Client: The target is the guanylate kinase-like domain-containing protein from Vairimorpha.

Target sequence: MYVIFTGPSGSGKTSIIRYLVKNYNLLLSVSYTTRQKREGEVDGIDYFFISKQEFSNKIDNNELEEYTYFNGNFYGTPKNDIENLILDLEYEGVTYFHYNKKDCILIYIDVDIQILVDRLVSRGTDEQELRNRMDKYSKYEELKKIIPFDFIVDNNGEFNSSVKILVDFLKNKNIIYCL

Starting nanobody, numbered sequentially along the chain: EVQLVESGGGLVQPGGSLRLSCAASGRDTEFVAMAWFRQAPGQEREFVAGIDWTGKRILYADSVRGRFTNSRDNSKNTLYLQMNSLRAEDTAVYYCAAAYIGGPNFKFIEEEMYYWGQGTLVTVSS

The two are predicted to dock like this:
């Protein structure tokens, strides 16, 4: 079973996932990519950095759940048997898994548009990038209406409060344990 | 933002042929999944044909199988539909649709297609 997290950029999703991986026995899926490793990245942690030929072979051998093509490079989610593996997906990925894989837990990290805009502006986001993220926010709002998420995390307030509610949900689903 | 623009529609006699094109322009034009849908007057929009990035996974609606050929040119970010042996029931507005994601189980349903063109009219009439 996959545990799928989604939400607009700036929602705090990455911080929540990082907290869960650090403090509980959960793993984050490591994607394959054909782009070159950047300085500071670690093979097998940030991505599995592979050739275009190797990626093509994984498509042909049905070793991927899904794949995307972006900026001249492929990205793909490996098929995996690890129980309760975390996937961090954008709205198209969530839609794909919802319609095509029935044993997923879908979690939405929710933030109000004004809070998201304030966070992006305070980071010095340029006008074009802000517009692009606002367009993506609209797609996430539609996704929230049409996909029956198993849980929606209100992350407008304090981080620790949001995480506590999420952890209680995950415990009730027997996804995580106090070890 | 990316835009999809269909062309090649028009009036054709039964038994004739048309070739539709759908060009992606703007930013981030590299789609993994692309498809044709159509909507006849008074009907719901229906799937016609879908194709993934590899060109190896091609799906057709039963009503067009053997008459229509779906193809794509990734170097031009363009989707094509060759329509042969056209019938009156093929009269519709034809829409290009696309998504940045694909996979072995991608169904080409409207809920999976996030980007849509404005459509091009095909009329099959004597």
């Amino acid at each position: 079973m996959y545990v799928i997290f989604t939400g607009p950029s700036g929602s705090g999703k990455t911080s929540i996932i990082r907290y869960l991986v650090k403090n509980y026995n959960l793993l984050l899926s490591v994607s394959y990519t054909t782009r070159q490793k950047r300085e500071g990245e670690v093979d097998g942690i940030d991505y599995f950095f592979i050739s275009k030929q190797e990626f093509s072979n994984k498509i042909d051998n049905n070793e991927l759940e899904e794949y995307t093509y972006f900026n001249g490079n492929f990205y793909g989610t490996p098929k995996n048997d690890i129980e309760n593996l975390i996937l961090d997906l954008e709205y198209e990925g969530v839609t794909y898994f919802h319609y095509n894989k029935k044993d997923c837990i879908l979690i939405y990290i929710d933030v109000d548009i004004q809070i998201l805009v304030d966070r992006l502006v305070s980071r010095g986001t340029d006008e074009q990038e802000l517009r692009n993220r606002m367009d993506k926010y609209s797609k996430y709002e539609e996704l929230k209406k049409i996909i029956p998420f198993d849980f929606i995390v209100d992350n407008n307030g304090e981080f620790n409060s949001s995480v506590k509610i999420l952890v209680d949900f995950l415990k009730n689903k027997n996804i995580i344990y106090c070890l | 933002e990316v835009q999809l623009v269909e062309s090649g529609g028009g009036l054709v006699q039964p038994g004739g042929s048309l070739r539709l094109s759908c060009a992606a322009s703007g930013r981030d034009t590299e789609f993994v999944a692309m498809a044709w849908f159509r909507q006849a007057p008074g009907q719901e929009r229906e799937f016609v044909a879908g194709i993934d990035w590899t060109g190896k996974r091609i799906l057709y609606a039963d009503s067009v199988r053997g008459r229509f050929t779906n193809s794509r040119d990734n170097s031009k970010n363009t989707l094509y539909l060759q329509m042969n042996s056209l019938r009156a029931e093929d009269t519709a507005v034809y829409y290009c649709a696309a998504a940045y994601i694909g996979g072995p189980n991608f169904k080409f349903i409207e809920e999976e297609m996030y980007y849509w063109g404005q459509g091009t009219l095909v009329t099959v009439s004597s």

Consultant: All structures and changes in binding discussed here are computed predictions, with nothing measured in a lab.

Client: What does V32P do in the first round?

Consultant: The binder's V32, in CDR1, rests against target strand residues Y67, T68 and Y69. The substitution is predicted to improve binding, and this becomes the current lead. Proline keeps those contacts and adds a backbone hydrogen bond to Y67, while binder E30 gains a salt bridge with target K52, though some hydrogen bonds elsewhere are lost. The ring may hold the loop in a shape that suits the strand.

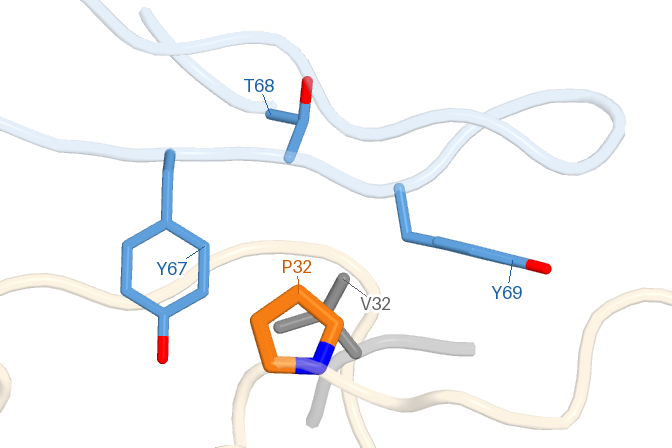
V32P beside target Y67, T68 and Y69, with the old side chain gray, the new one orange and target residues blue. These views use one predicted model apiece and draw its polar contacts as dashes; the text goes by what most predictions agree on, which may be fewer bonds.

Client: What about I109L+E112Q?

Consultant: Both CDR3 residues lie against Y99 on a target helix. The variant is expected to be a stronger binder and takes over as the current lead. Both replacements still touch Y99, and binder N105 gains a backbone hydrogen bond to target N100. Leucine's shape or the removal of a negative charge might help, but their effects cannot be separated.

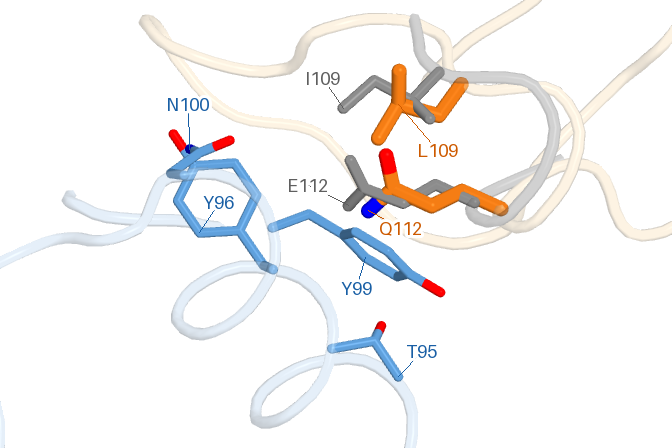
I109L+E112Q near target T95, Y96, Y99 and N100.

Client: And E30D?

Consultant: Binder E30 pairs with target K52 and touches Y69 and F74. Binding is predicted to stay about the same, so E30 remains. Aspartate preserves all those contacts and adds a hydrogen bond to Y69. Either acid seems able to reach the lysine.

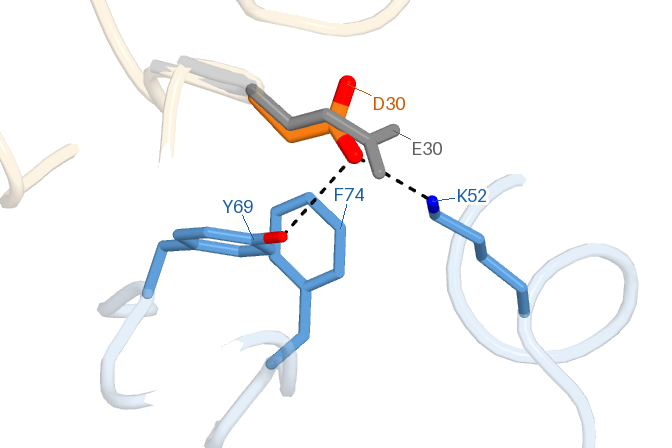
E30D with target K52, Y69 and F74.

Client: How does Y114T fare?

Consultant: Binder Y114, late in CDR3, hydrogen-bonds to target K139. Little change in binding is expected, and the lead keeps its tyrosine. Threonine makes no lasting contact with the target, which suggests that this bond contributes little.

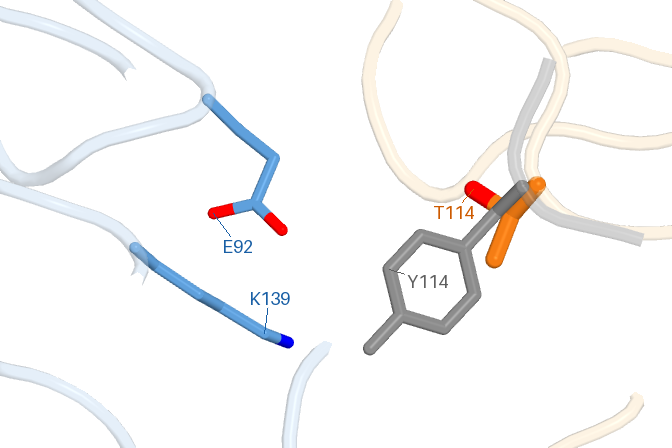
Y114T near target E92 and K139.

Client: What happens with P32I?

Consultant: The binder's proline sits on target Y67, T68 and Y69, with a backbone hydrogen bond to Y67. Isoleucine is predicted to impair binding, so proline stays. The new side chain also reaches target F74, but the hydrogen bond disappears, as do binder W53's contacts with Y67. Loop geometry probably matters more here than extra hydrophobic surface.

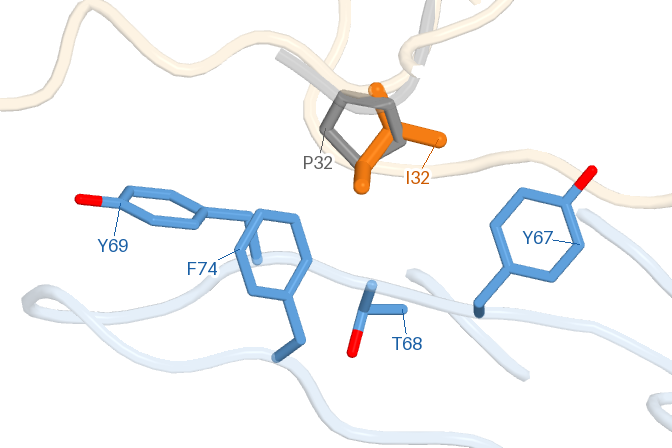
P32I against target Y67, T68, Y69 and F74.

Client: And I101Y+G102L in CDR3?

Consultant: Binder I101 nestles among target E66, T68, E92 and Y96, and G102 bonds backbone to backbone with Y67. This variant is expected to be a much weaker binder and is set aside. Leucine retains the backbone bond and touches Y67, while tyrosine loses T68 and reaches G93. Binder N105 also loses its bond to target Y96, and binder D52 ends up near the like-charged target D60. Crowding is plausible, though either substitution could be responsible.

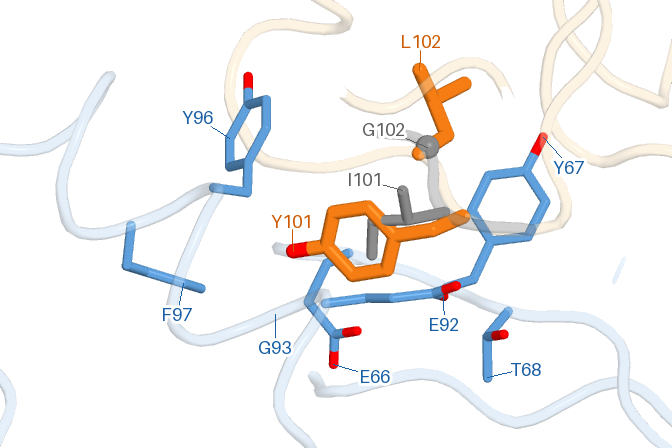
I101Y+G102L among target E66, Y67, T68, E92, G93 and Y96.

Client: What comes of P32G+Y100I?

Consultant: Binder P32 holds target Y67 through Y69, while binder Y100 leans on Y69 and shares a backbone hydrogen bond with it. The pair is predicted to diminish binding sharply, and neither is kept. Both replacements only graze the target, their backbone bonds are gone, and binder E30 loses its salt bridge to target K52. A flexible glycine and a branched isoleucine might each disturb the fit along the strand.

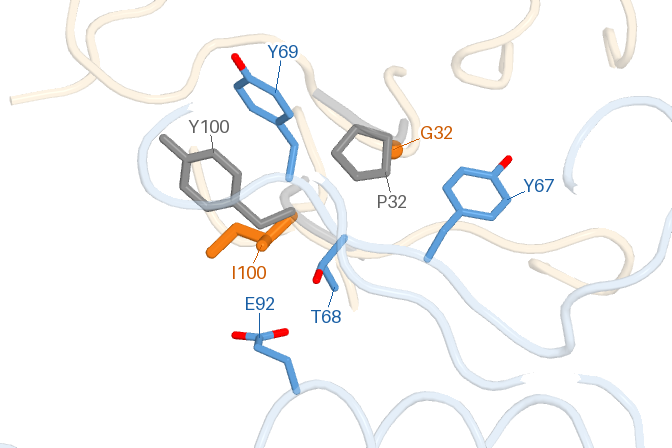
P32G+Y100I near target Y67, T68, Y69 and E92.

Client: How about D28S+N105Q?

Consultant: Binder D28 touches target Y69 and hydrogen-bonds to the G72 backbone, while binder N105 makes backbone hydrogen bonds with target Y96 and N100. Predicted binding is essentially unchanged, and the lead stands. Serine keeps only the Y69 contact. Glutamine keeps the Y96 bond, loses the N100 bond and touches target K101. The lost bonds may be dispensable, or offset by a new one from binder E30 to target Y69.

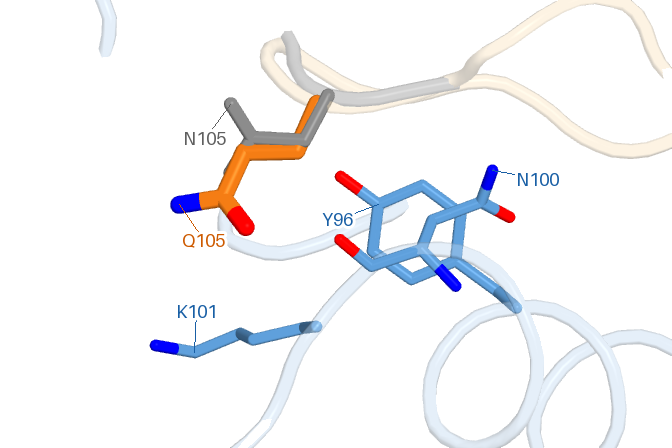
N105Q beside target Y96, N100 and K101.

Client: What does Y100G+G102A do?

Consultant: These binder residues pair their backbones with target Y69 and Y67 respectively, and Y100 also rests on Y69. The variant is expected to bind about as well as the lead, which is retained. Both backbone bonds survive, and alanine adds contact with Y67. Losing the aromatic ring at so little cost suggests that the main chain does the important work here.

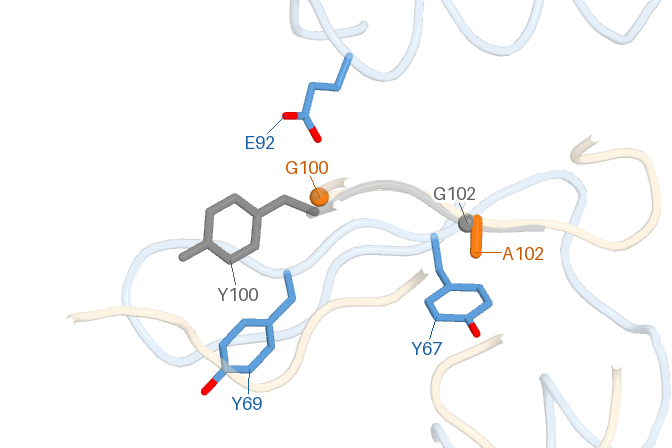
Y100G+G102A with target Y67, Y69 and E92.

Client: And E111P?

Consultant: Binder E111 only brushes target Y99. No real shift in binding is predicted, so the substitution is not carried forward. Proline sits more fully against Y99, but this edge position apparently accepts quite different residues.

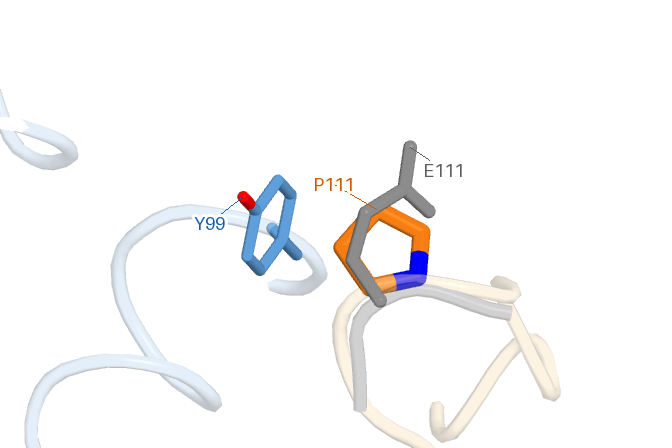
E111P next to target Y99.

Client: What about N105S+Q112R?

Consultant: Binder N105 has its backbone bonds to target Y96 and N100, and binder Q112 lies on target Y99. Together the substitutions are predicted to impair binding, and both are dropped. Serine keeps only the Y96 bond. Arginine touches T95 as well as Y99, while binder L109 loses its contact with Y99. The N100 bond also vanished with glutamine at little cost, so disturbed packing around Y99 is a reasonable suspect, though neither substitution is isolated.

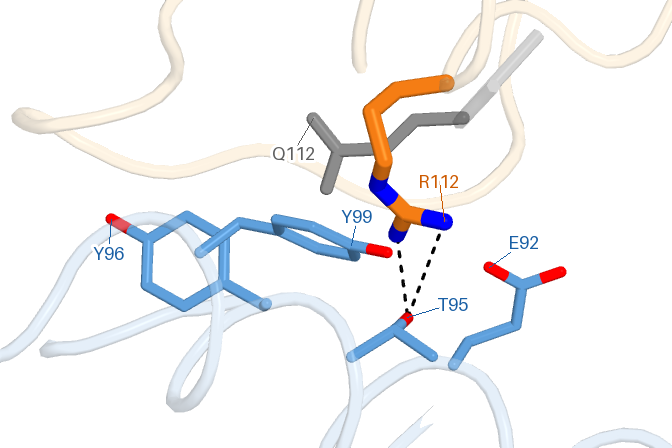
Q112R near target E92, T95, Y96 and Y99.

Client: How does T29I+I101V turn out?

Consultant: Binder T29 has no steady hold on the target, whereas I101 touches target E66, T68, E92 and Y96. The combination is predicted to boost binding and becomes the current lead. I29 just grazes target Y69, and V101 keeps T68, E92 and Y96 while releasing E66. Binder E30 and W53 gain hydrogen bonds to target Y69 and S56 respectively. Valine may fit more comfortably, or I29 may settle CDR1; the credit cannot be assigned.

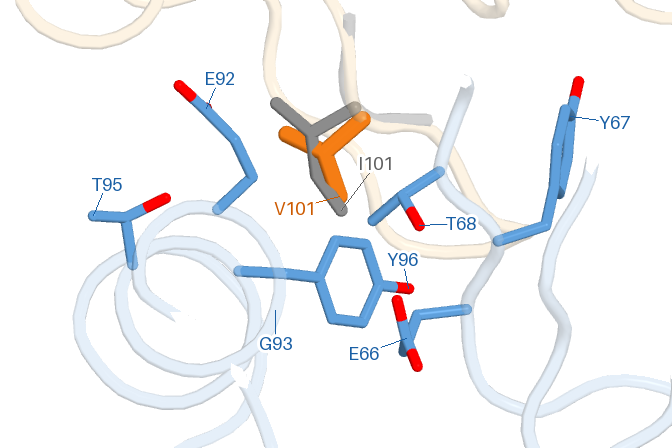
I101V among target E66, T68, E92 and Y96.

Client: What does G102I do?

Consultant: Binder G102 contacts the target through its backbone bond to Y67. With isoleucine, the design is expected to be a weaker binder, so glycine stays. That bond persists and the side chain touches Y67, but binder P32 loses its bond to Y67, and binder W53 its bond to target S56. Considering the alanine and leucine variants too, there seems to be room for a methyl group, while anything bulky unsettles the neighbors.

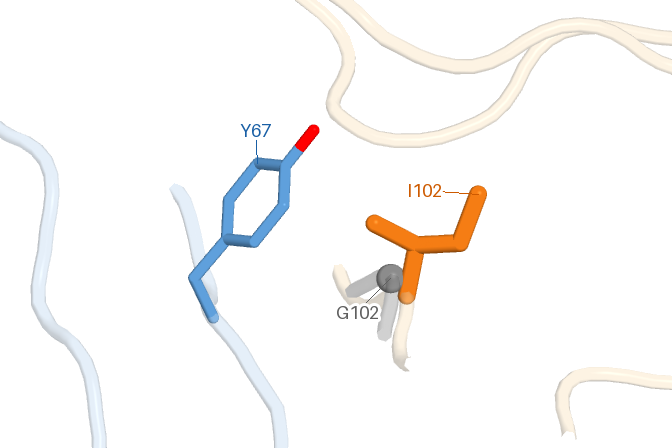
G102I beside target Y67.

Client: And V101L?

Consultant: Binder V101 fits between target T68, E92 and Y96. Leucine is predicted to diminish binding, and the lead keeps valine. L101 loses T68, as tyrosine did, and binder Y100 loses contact with target E92. Valine and isoleucine both branch next to the backbone, which may be what lets them touch the strand and helix together.

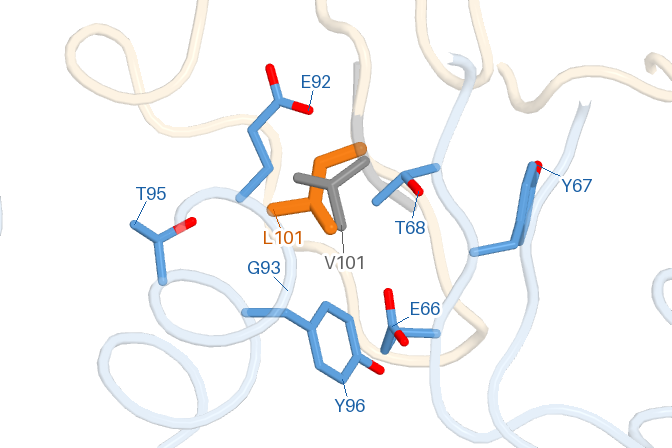
V101L with target T68, E92 and Y96.

Client: What happens with P32V+G103V?

Consultant: Binder P32 sits on target Y67 through Y69, while binder G103 lightly skims target E65, E66, Y67 and Y96. This variant is expected to be a far weaker binder and is not adopted. It has no reliably predicted position on the target, so contacts cannot explain the result. The starting design accommodated V32, which casts suspicion on the loss of glycine at 103, but that substitution never appears alone.

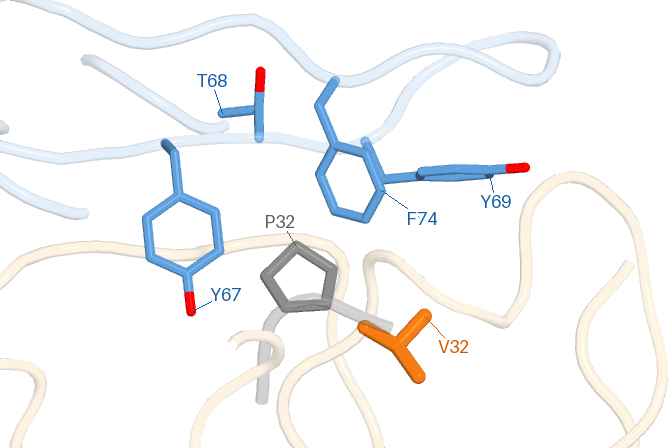
P32V, overlaid on the lead's pose, with target Y67, T68, Y69 and F74.

Client: Which design is best overall?

Consultant: The one carrying T29I+V32P+I101V+I109L+E112Q. It is expected to be a much stronger binder than the start, and its interface is predicted with confidence.

Its sequence is: EVQLVESGGGLVQPGGSLRLSCAASGRDIEFPAMAWFRQAPGQEREFVAGIDWTGKRILYADSVRGRFTNSRDNSKNTLYLQMNSLRAEDTAVYYCAAAYVGGPNFKFLEEQMYYWGQGTLVTVSS

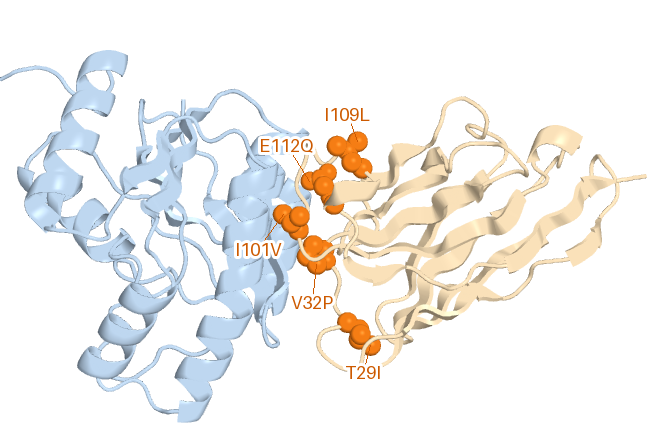
The whole final complex, with the target pale blue, the binder pale orange and side chains that differ from the start as orange spheres.

Client: So what does this target want from a binder?

Consultant: The predictions favor a close fit along the target's Y67 to Y69 strand, held by backbone hydrogen bonds from binder positions 32, 100 and 102. That means proline at 32, glycine or perhaps alanine at 102, and a residue at 100 that preserves the pairing, aromatic or not. At binder 101 they favor a compact, beta-branched side chain such as valine, bridging target T68, E92 and Y96.

Around that core, either acid at binder 30 pairs with target K52, and leucine at 109 with glutamine at 112 suits target Y99. Binder W53 on target Y67 and F74, K56 against target D60, and F106 on target Y96 also support the modelled interface, although none is varied. Binder positions 111 and 114 look tolerant.

The predictions argue against replacing the binder's P32, adding bulk at 102 or putting leucine at 101, and less directly against tyrosine at 101 or valine at 103. Extra side-chain contact is not expected to pay when it costs the backbone bonds to the target's strand.